The target is the HTH-type transcriptional regulator CymR from a Bacillota bacterium.

Target sequence: MKFSTRSEYGLRAMVVLAGIEDATPVSLRQIASLEQISEQYLEQIFMDLKKAELVQSIRGAYGGYLLARDASEISIRQILEVLEGPIFHCECLGKDGEQPSCSFKEEPCIVQVVWRRLQDGMDHILEGMNLRDLQQGKYL

Starting nanobody, numbered sequentially: EVKLVESGGGLVQPGGSLRLSCAASGSLFSFFSMGWYRQTPGKQRDLVADITSKGTTNYGDSVKGRFTISRDNTKNTVYLQMNSLKPEDTAVYYCYGRFLFMYSYWGQGTQVTVSS

Predicted structure:
């Protein structure tokens, strides 16, 4: 499994916001400078983060973004689901749900059990990680 | 773009002093840990001194008592005052900045030469 570049930059941006101790809003220009990417790319990422209520925007000359809640209340799973969507999906069945390719013999499919165990394991790990601990380097 | 630019290197006699400066771009400088490393040909870079965003300093054993690191967050600049210089201090000195265990930047280096 691999995470997209979008998820890498979005997660880094969230860590930047968590690391600003005085609650100063951080502009997309500042983040773009650190990550050496375009502001336009970050705007797309932050639109989804804001829609998911993980960040909030502050208007004005000194505006920018803040976390929407304390970093300890934001799991890494929440961030990655916004940026990647579901980490796994099961392709057990075809496109229409009427295909006989779905395992009419047994559920769950013996092969699909591998993917389900992987998904459950990853979900468990990521739910156990929060943005504050990540920002503080506790998982290093 | 985050950029580090060193200045203040040069030739000095043993026992002399130099002050290195490192100007950093960016408005988040006050949150960076900053430092100086040095490298002689054929060797790895060695820590000379570093200073955290909160002002806590750390020095390599060979420079303790002779070198002083400081920072000025209003000028986005870190300094290395080098006193009582010895020939073994001859090296290229690199400015280094780190933020959040995931952003690190190096300057281009400035030559310091201590000889008669």
């Amino acid at each position: 499994m691999k995470f997209s570049t979008r998820s890498e930059y979005g997660l880094r941006a969230m860590v930047v916001l968590a690391g600003i101790e005085d609650a100063t809003p951080v502009s997309l220009r500042q983040i773009a400078s650190l990550e050496q990417i375009s502001e336009q790319y970050l705007e797309q990422i932050f639109m989804d983060l804001k829609k998911a209520e993980l960040v909030q925007s502050i208007r004005g000359a000194y505006g920018g973004y803040l976390l929407a809640r304390d970093a300890s209340e934001i799991s890494i799973r929440q961030i990655l689901e916004v940026l990647e969507g579901p980490i796994f999906h099961c392709e057990c069945l075809g496109k229409d749900g009427e295909q006989p390719s779905c395992s009419f013999k047994e559920e769950p499919c013996i092969v699909q059990v591998v993917w389900r165990r992987l998904q459950d394991g990853m979900d468990h790990i990521l739910e156990g990680m929060n943005l504050r601990d990540l920002q503080q380097g506790k998982y290093l | 773009e985050v950029k580090l630019v060193e200045s203040g290197g040069g030739l000095v006699q043993p026992g002399g002093s130099l002050r290195l400066s490192c100007a950093a771009s960016g408005s988040l400088f006050s949150f960076f840990s900053m430092g100086w490393y040095r490298q002689t040909p054929g060797k790895q870079r060695d820590l000379v001194a570093d200073i955290t965003s909160k002002g806590t300093t750390n020095y390599g054993d060979s420079v303790k008592g002779r070198f002083t690191i400081s920072r000025d967050n209003t000028k986005n600049t870190v300094y290395l005052q080098m006193n009582s210089l010895k020939p073994e201090d001859t090296a290229v000195y690199y400015c280094y900045g780190r933020f959040l265990f995931m952003y690190s930047y190096w300057g281009q280096g400035t030559q310091v030469t201590v000889s008669s």

All structures and binding effects described here are computed, not measured.

Trial 1: What happens with Phe99Leu and Phe101Lys in the nanobody's CDR3 loop?

Prediction: The variant is predicted to bind far worse than the parent, meaning the best design so far. In the parent, Phe99 rests against target Val16 and Leu34, and Phe101 against target Gly137 and Leu140. Removing both rings probably sacrifices nonpolar contact, though the variant cannot be placed reliably on CymR.

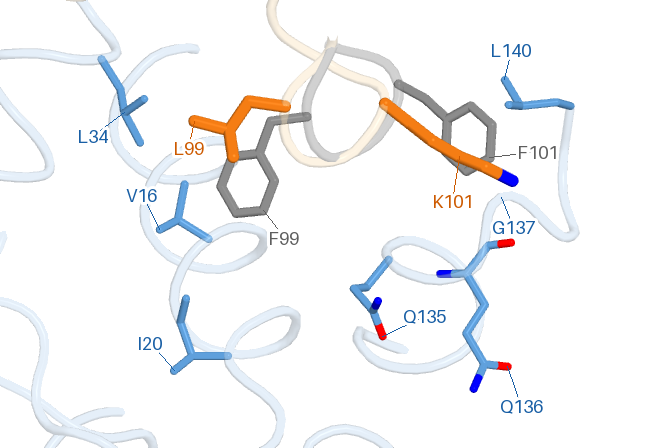
Phe99Leu and Phe101Lys overlaid on the parent's pose near target Val16, Leu34 and Leu140, with old side chains gray, new ones orange and target residues blue. These views use one predicted model apiece and draw its polar contacts as dashes; the description keeps to bonds found in a majority of the models.

Trial 2: What if Phe101Lys is paired with Tyr103His, also in CDR3?

Prediction: The calculation disfavors this pair. Besides removing the ring beside target Leu140, it replaces Tyr103, which touches target Val16 and Leu34 and hydrogen-bonds to Glu35. Both replacements are more polar, but where they settle is uncertain.

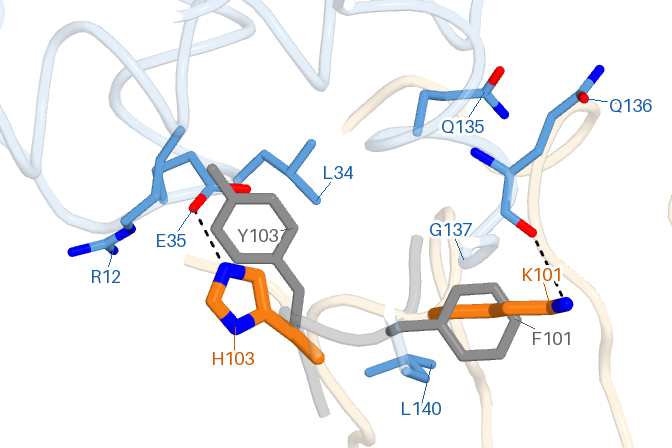
Phe101Lys and Tyr103His near target Leu34, Glu35, Gly137 and Leu140.

Trial 3: How does Tyr103His fare with Leu28Asp, Phe31Gln and Phe32His in CDR1?

Prediction: The set is computed to be highly unfavorable. The parent's Leu28 and Phe32 cover target Leu34, while its Phe31 meets target Ile20. No dependable binding geometry emerges, but charged or polar groups would plausibly be costly to bury against these hydrocarbon side chains.

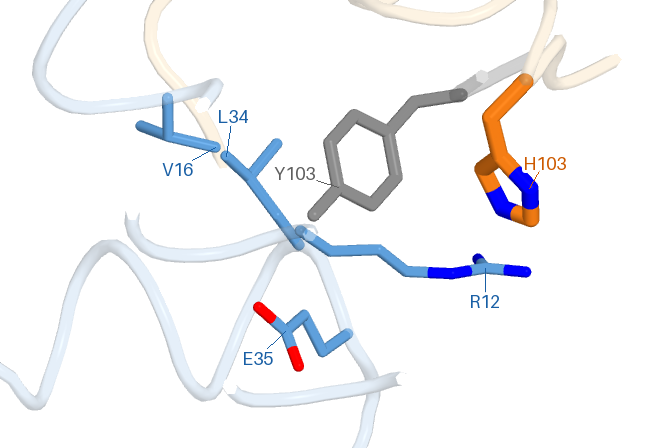
Tyr103His overlaid on the parent's pose near target Val16, Leu34 and Glu35.

Trial 4: What comes of Phe32Trp in CDR1 with Leu100Val, Met102Asp and Tyr105Phe in CDR3?

Prediction: Binding is predicted to be much worse. The parent's Leu100 and Met102 both contact target Val15, and its Tyr105 hydrogen-bonds to the backbone of target Leu34. Valine shortens the reach, aspartate adds charge, phenylalanine lacks the hydroxyl, and tryptophan might crowd target Leu34. The model is too uncertain to separate these possibilities.

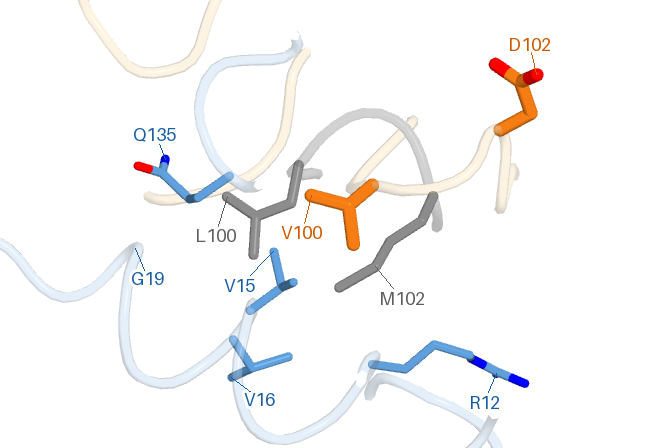
Leu100Val and Met102Asp near target Arg12, Val15 and Val16.

Trial 5: And Leu100Val and Tyr105Phe together with Leu28Gln and Phe101Tyr?

Prediction: The calculation strongly disfavors them. Alongside the shortened leucine and the missing Tyr105 hydroxyl, these swaps add polar groups where the binder met target Leu34 and Leu140. That may suit those leucines poorly, although the new contacts cannot be established.

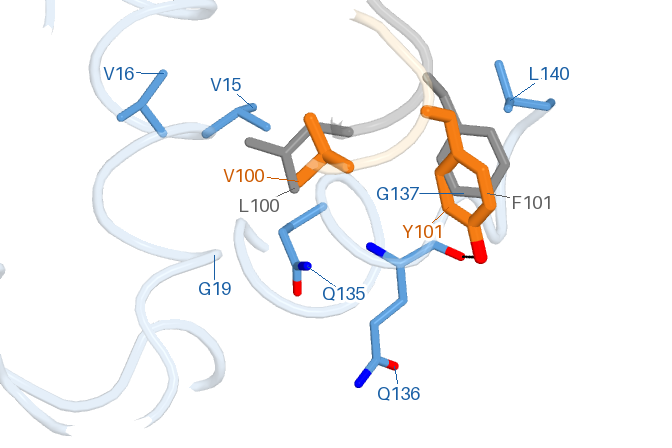
Leu100Val and Phe101Tyr near target Val15, Val16, Gly137 and Leu140.

Trial 6: What do Leu28Met in CDR1 and Leu100Thr in CDR3 do?

Prediction: This variant is predicted to bind better and becomes the parent. Met28 keeps leucine's contacts with target Gln30 and Leu34, while Thr100 trades target Val15 and Val16 for Gly19. The binder's backbone gains hydrogen bonds, from framework Glu1 to the backbone of target Ser33 and Leu34, and from Ser27 to target Gln30. Lost are the Lys54 salt bridge to target Glu21, the Met102 contact with target Arg12 and the Tyr105 hydrogen bond. Flexible methionine and smaller threonine may let the nanobody settle differently, but neither can be credited alone.

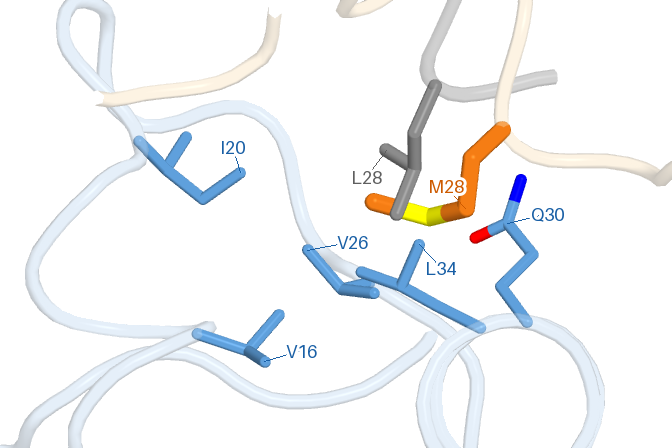
Leu28Met near target Val16, Val26, Gln30 and Leu34.

Trial 7: What about returning to leucine with Thr100Leu, plus Phe31His, Phe101Lys and Tyr103His?

Prediction: Together they are computed to be very unfavorable. His31 keeps target Ile20 but loses Thr24 and Val26. Lys101 bonds to the backbone of target Gln136 but gives up Gly137 and Leu140, and His103 holds target Glu35 without reaching Val16 or Leu34. Leu100 regains target Val15 and the binder's Lys54 salt bridge returns, apparently too little to offset the lost packing.

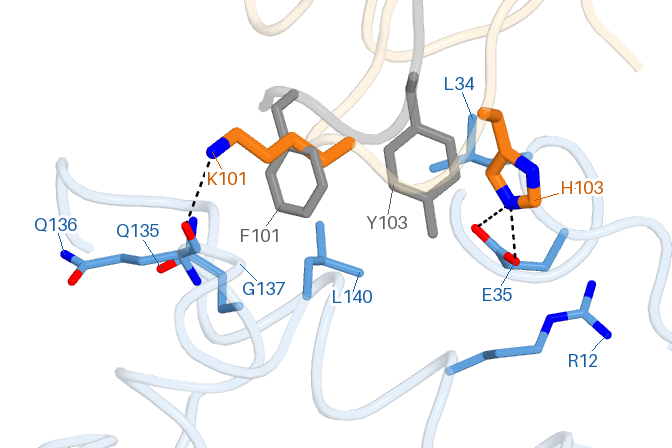
Phe101Lys and Tyr103His near target Leu34, Glu35, Gln136 and Leu140.

Trial 8: How does the design respond to Tyr103Thr and Tyr105Phe in CDR3?

Prediction: It is predicted to bind far worse. The parent's Tyr105 only grazes target Leu34, whereas Tyr103 spans target Val16, Leu34 and Glu35. Threonine may be too short for that job, an inference with no trustworthy structure of the variant to check it.

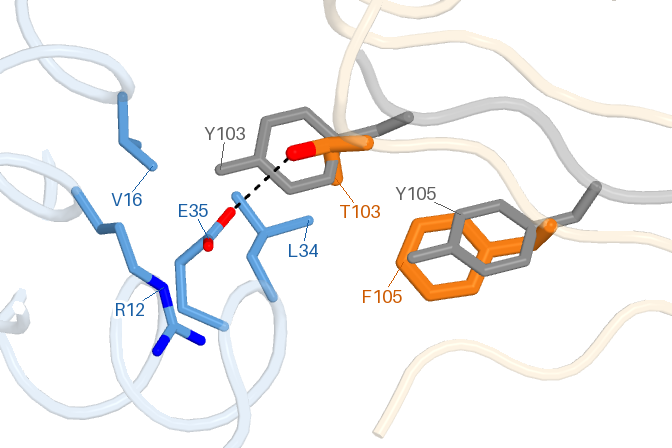
Tyr103Thr and Tyr105Phe near target Val16, Leu34 and Glu35.

Trial 9: What follows from Ser27Ala, Phe31Tyr and Phe32Tyr in CDR1, with Tyr105Gln?

Prediction: The combination is heavily disfavored by the calculation. The parent's Phe31 lies against target Ile20, Thr24 and Val26, and its Phe32 against target Leu34. Added hydroxyls could crowd these sites or be buried without partners, but the variant's placement is unresolved.

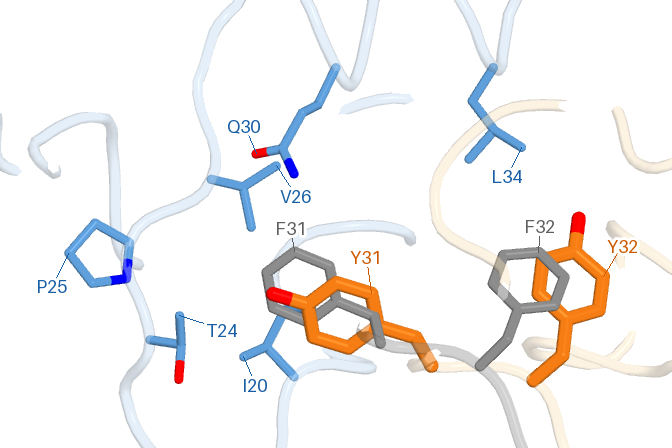
Phe31Tyr and Phe32Tyr near target Ile20, Thr24, Val26 and Leu34.

Trial 10: What if Met102Phe accompanies Tyr103His in CDR3?

Prediction: The calculation favors the pair, and both swaps carry forward. Where Met102 touched target Val15, Phe102 reaches target Gln135 and Leu140. His103 loses target Val16 but retains Leu34 and the hydrogen bond to Glu35. Binder Ser27 also rearranges against target Gln30 and Ser33. The new ring at 102 may compensate for the smaller one at 103, though their effects are not isolated.

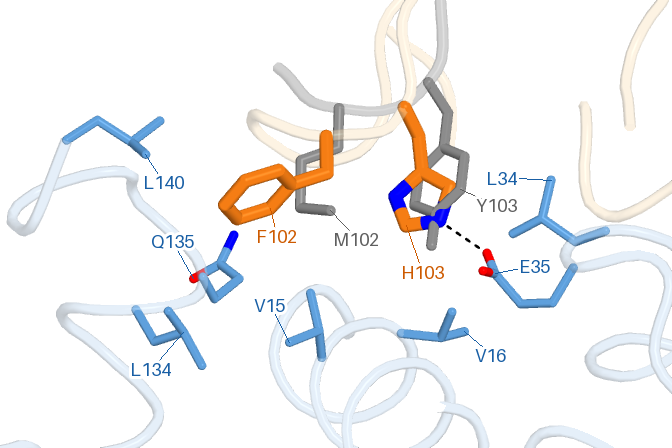
Met102Phe and Tyr103His near target Leu34, Glu35, Gln135 and Leu140.

Trial 11: How do Ser33Asn in CDR1 and Phe101Lys, Phe102Tyr and Ser104Glu in CDR3 fare?

Prediction: The set is computed to be favorable, and all four swaps enter the parent. Tyr102 keeps target Gln135 and Leu140, adds Val15 and Leu134, and hydrogen-bonds to the Leu134 backbone. Binder Glu1 gains a hydrogen bond to target Gln36. Lys101 merely brushes the target where Phe101 had packed, and binder positions 33 and 104 make no lasting contact before or after. Tyrosine, combining a ring with a hydrogen-bond donor, is a plausible but unproven source of the gain.

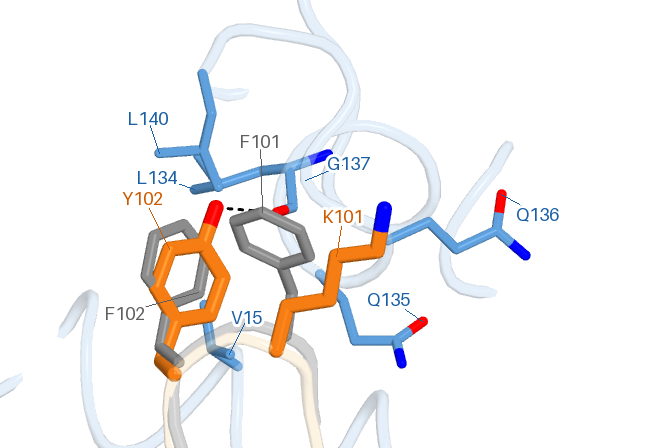
Phe101Lys and Phe102Tyr near target Val15, Leu134, Gln135 and Leu140.

Trial 12: What happens with two leucines, Met28Leu and Tyr102Leu?

Prediction: The variant is predicted to bind worse. In this parent, Met28 reaches target Val16, Val26, Gln30 and Leu34, of which Leu28 keeps Val26 and Gln30. Leu102 retains only target Leu140 and cannot supply tyrosine's hydrogen bond. Reach and shape seem to matter here as well as hydrophobicity.

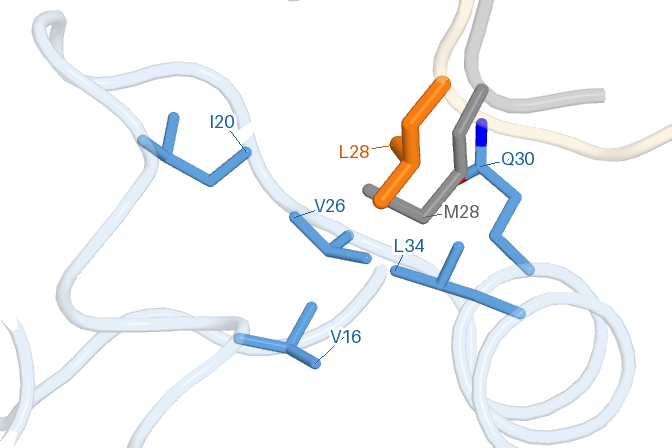
Met28Leu near target Val16, Val26, Gln30 and Leu34.

Trial 13: What is the effect of Met28Asn, Phe99Ala, Lys101Ile and His103Tyr?

Prediction: They are strongly disfavored by the calculation, which finds no convincing bound arrangement. The parent's Phe99 covers target Val16, Gly19, Ile20 and Leu34, overlapping the patch under Met28. Alanine and a short, polar asparagine would likely leave much of that surface uncovered, whatever the other swaps contribute.

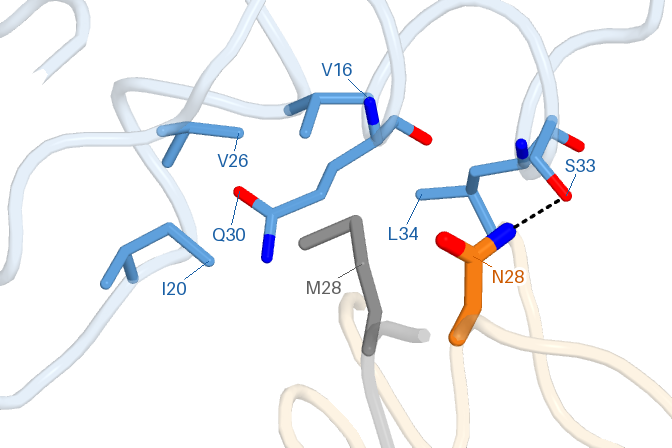
Met28Asn near target Val16, Val26, Gln30 and Leu34.

Trial 14: What comes of Phe31Tyr, Phe99Tyr, Thr100Tyr and Tyr102Asp?

Prediction: Much worse binding is predicted. The swaps add hydroxyls to the rings on target Ile20, put bulk near target Gly19, and substitute a short acid for the ring that meets target Leu134 and Leu140. Any of these could hurt, and the modelled complex is too doubtful to show which.

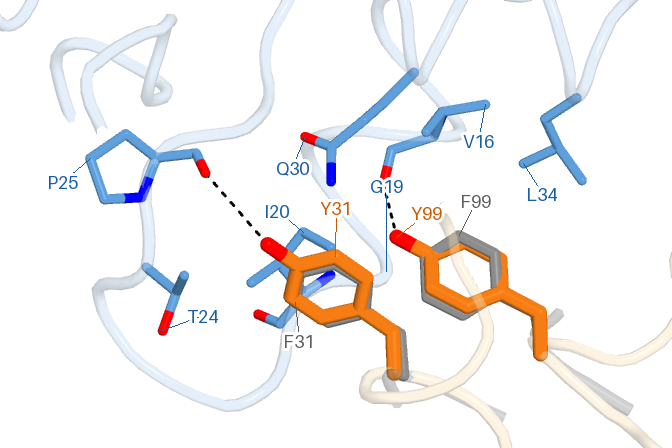
Phe31Tyr and Phe99Tyr near target Val16, Ile20, Thr24 and Leu34.

Trial 15: How about the neighboring CDR3 swaps Thr100His and Lys101Thr?

Prediction: The pair is computed to be highly unfavorable. Both parent residues only skim the target, whereas His100 rests on target Gln135 and Thr101 hydrogen-bonds to the backbone of target Gln136. Binder Met28 loses target Val16, but the contacts do not explain so large a drop.

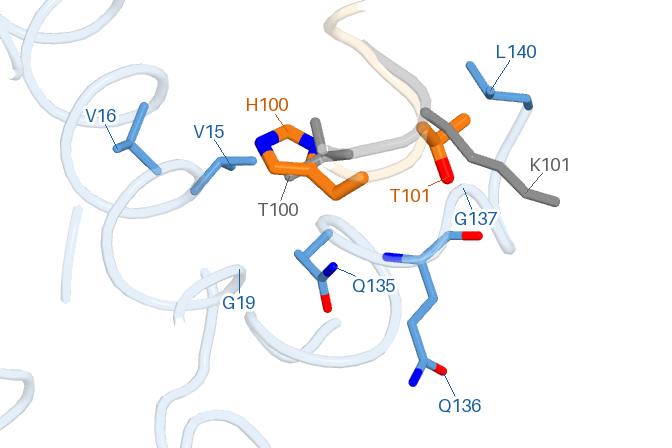
Thr100His and Lys101Thr near target Val15, Gly19, Gln135 and Gln136.

Trial 16: What if CDR1 takes Phe31Val and Phe32Leu?

Prediction: This design is predicted to bind far worse. Both positions stay nonpolar, but smaller, branched side chains may fail to cover target Ile20, Thr24, Val26 and Leu34 as the rings do. Their own contacts cannot be assigned with confidence.

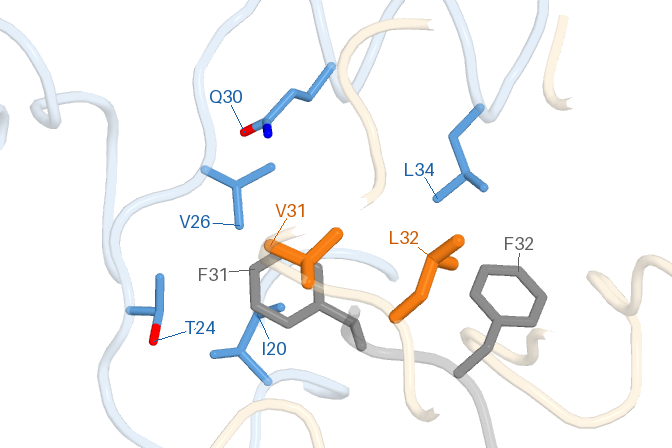
Phe31Val and Phe32Leu near target Ile20, Thr24, Val26 and Leu34.

Trial 17: What do Met28Thr and His103Phe do?

Prediction: The calculation disfavors them by a wide margin. Thr28 keeps target Gln30 but loses Val16, Val26 and Leu34. Phe103 gains target Val16, yet its ring cannot hydrogen-bond to Glu35, and binder Phe31 slips off target Thr24. Both the shorter reach and the missing bond may contribute.

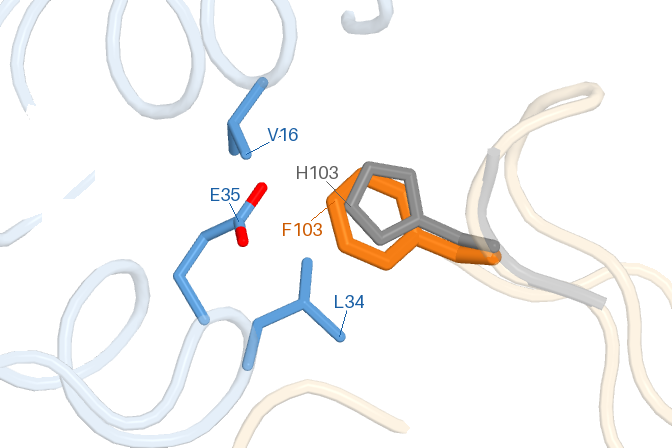
His103Phe near target Val16, Leu34 and Glu35.

Which design is best overall?

The design from trial 11 is predicted to bind far better than the start, with a confidently modelled interface. It carries Leu28Met, Ser33Asn, Leu100Thr, Phe101Lys, Met102Tyr, Tyr103His and Ser104Glu.

Final sequence: EVKLVESGGGLVQPGGSLRLSCAASGSMFSFFNMGWYRQTPGKQRDLVADITSKGTTNYGDSVKGRFTISRDNTKNTVYLQMNSLKPEDTAVYYCYGRFTKYHEYWGQGTQVTVSS

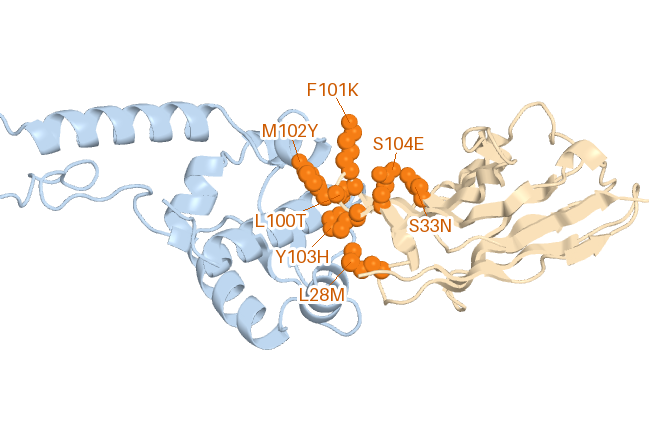
The whole final complex, with the target pale blue, the binder pale orange and side chains that differ from the start as orange spheres.

What does CymR want from a binder?

The predictions favor broad nonpolar coverage of target Val16, Ile20, Val26 and Leu34, supplied by a long, flexible methionine at binder position 28 and phenylalanines at 31, 32 and 99. Beside that patch, they favor rings that also donate hydrogen bonds: tyrosine at 102 for the backbone of target Leu134, and histidine or tyrosine at 103 for target Glu35. Binder Glu1 and Ser27 add hydrogen bonds through their backbones. Binder positions 100 and 101 can get by with light contact, although Lys101 appears in a favored design only alongside Tyr102 and its companion swaps.

Every trial combines swaps, so these preferences remain inferences. The predictions argue against sets that shrink the main nonpolar side chains, add hydroxyls or charge to them, or remove the hydrogen-bonding rings at binder positions 102 and 103.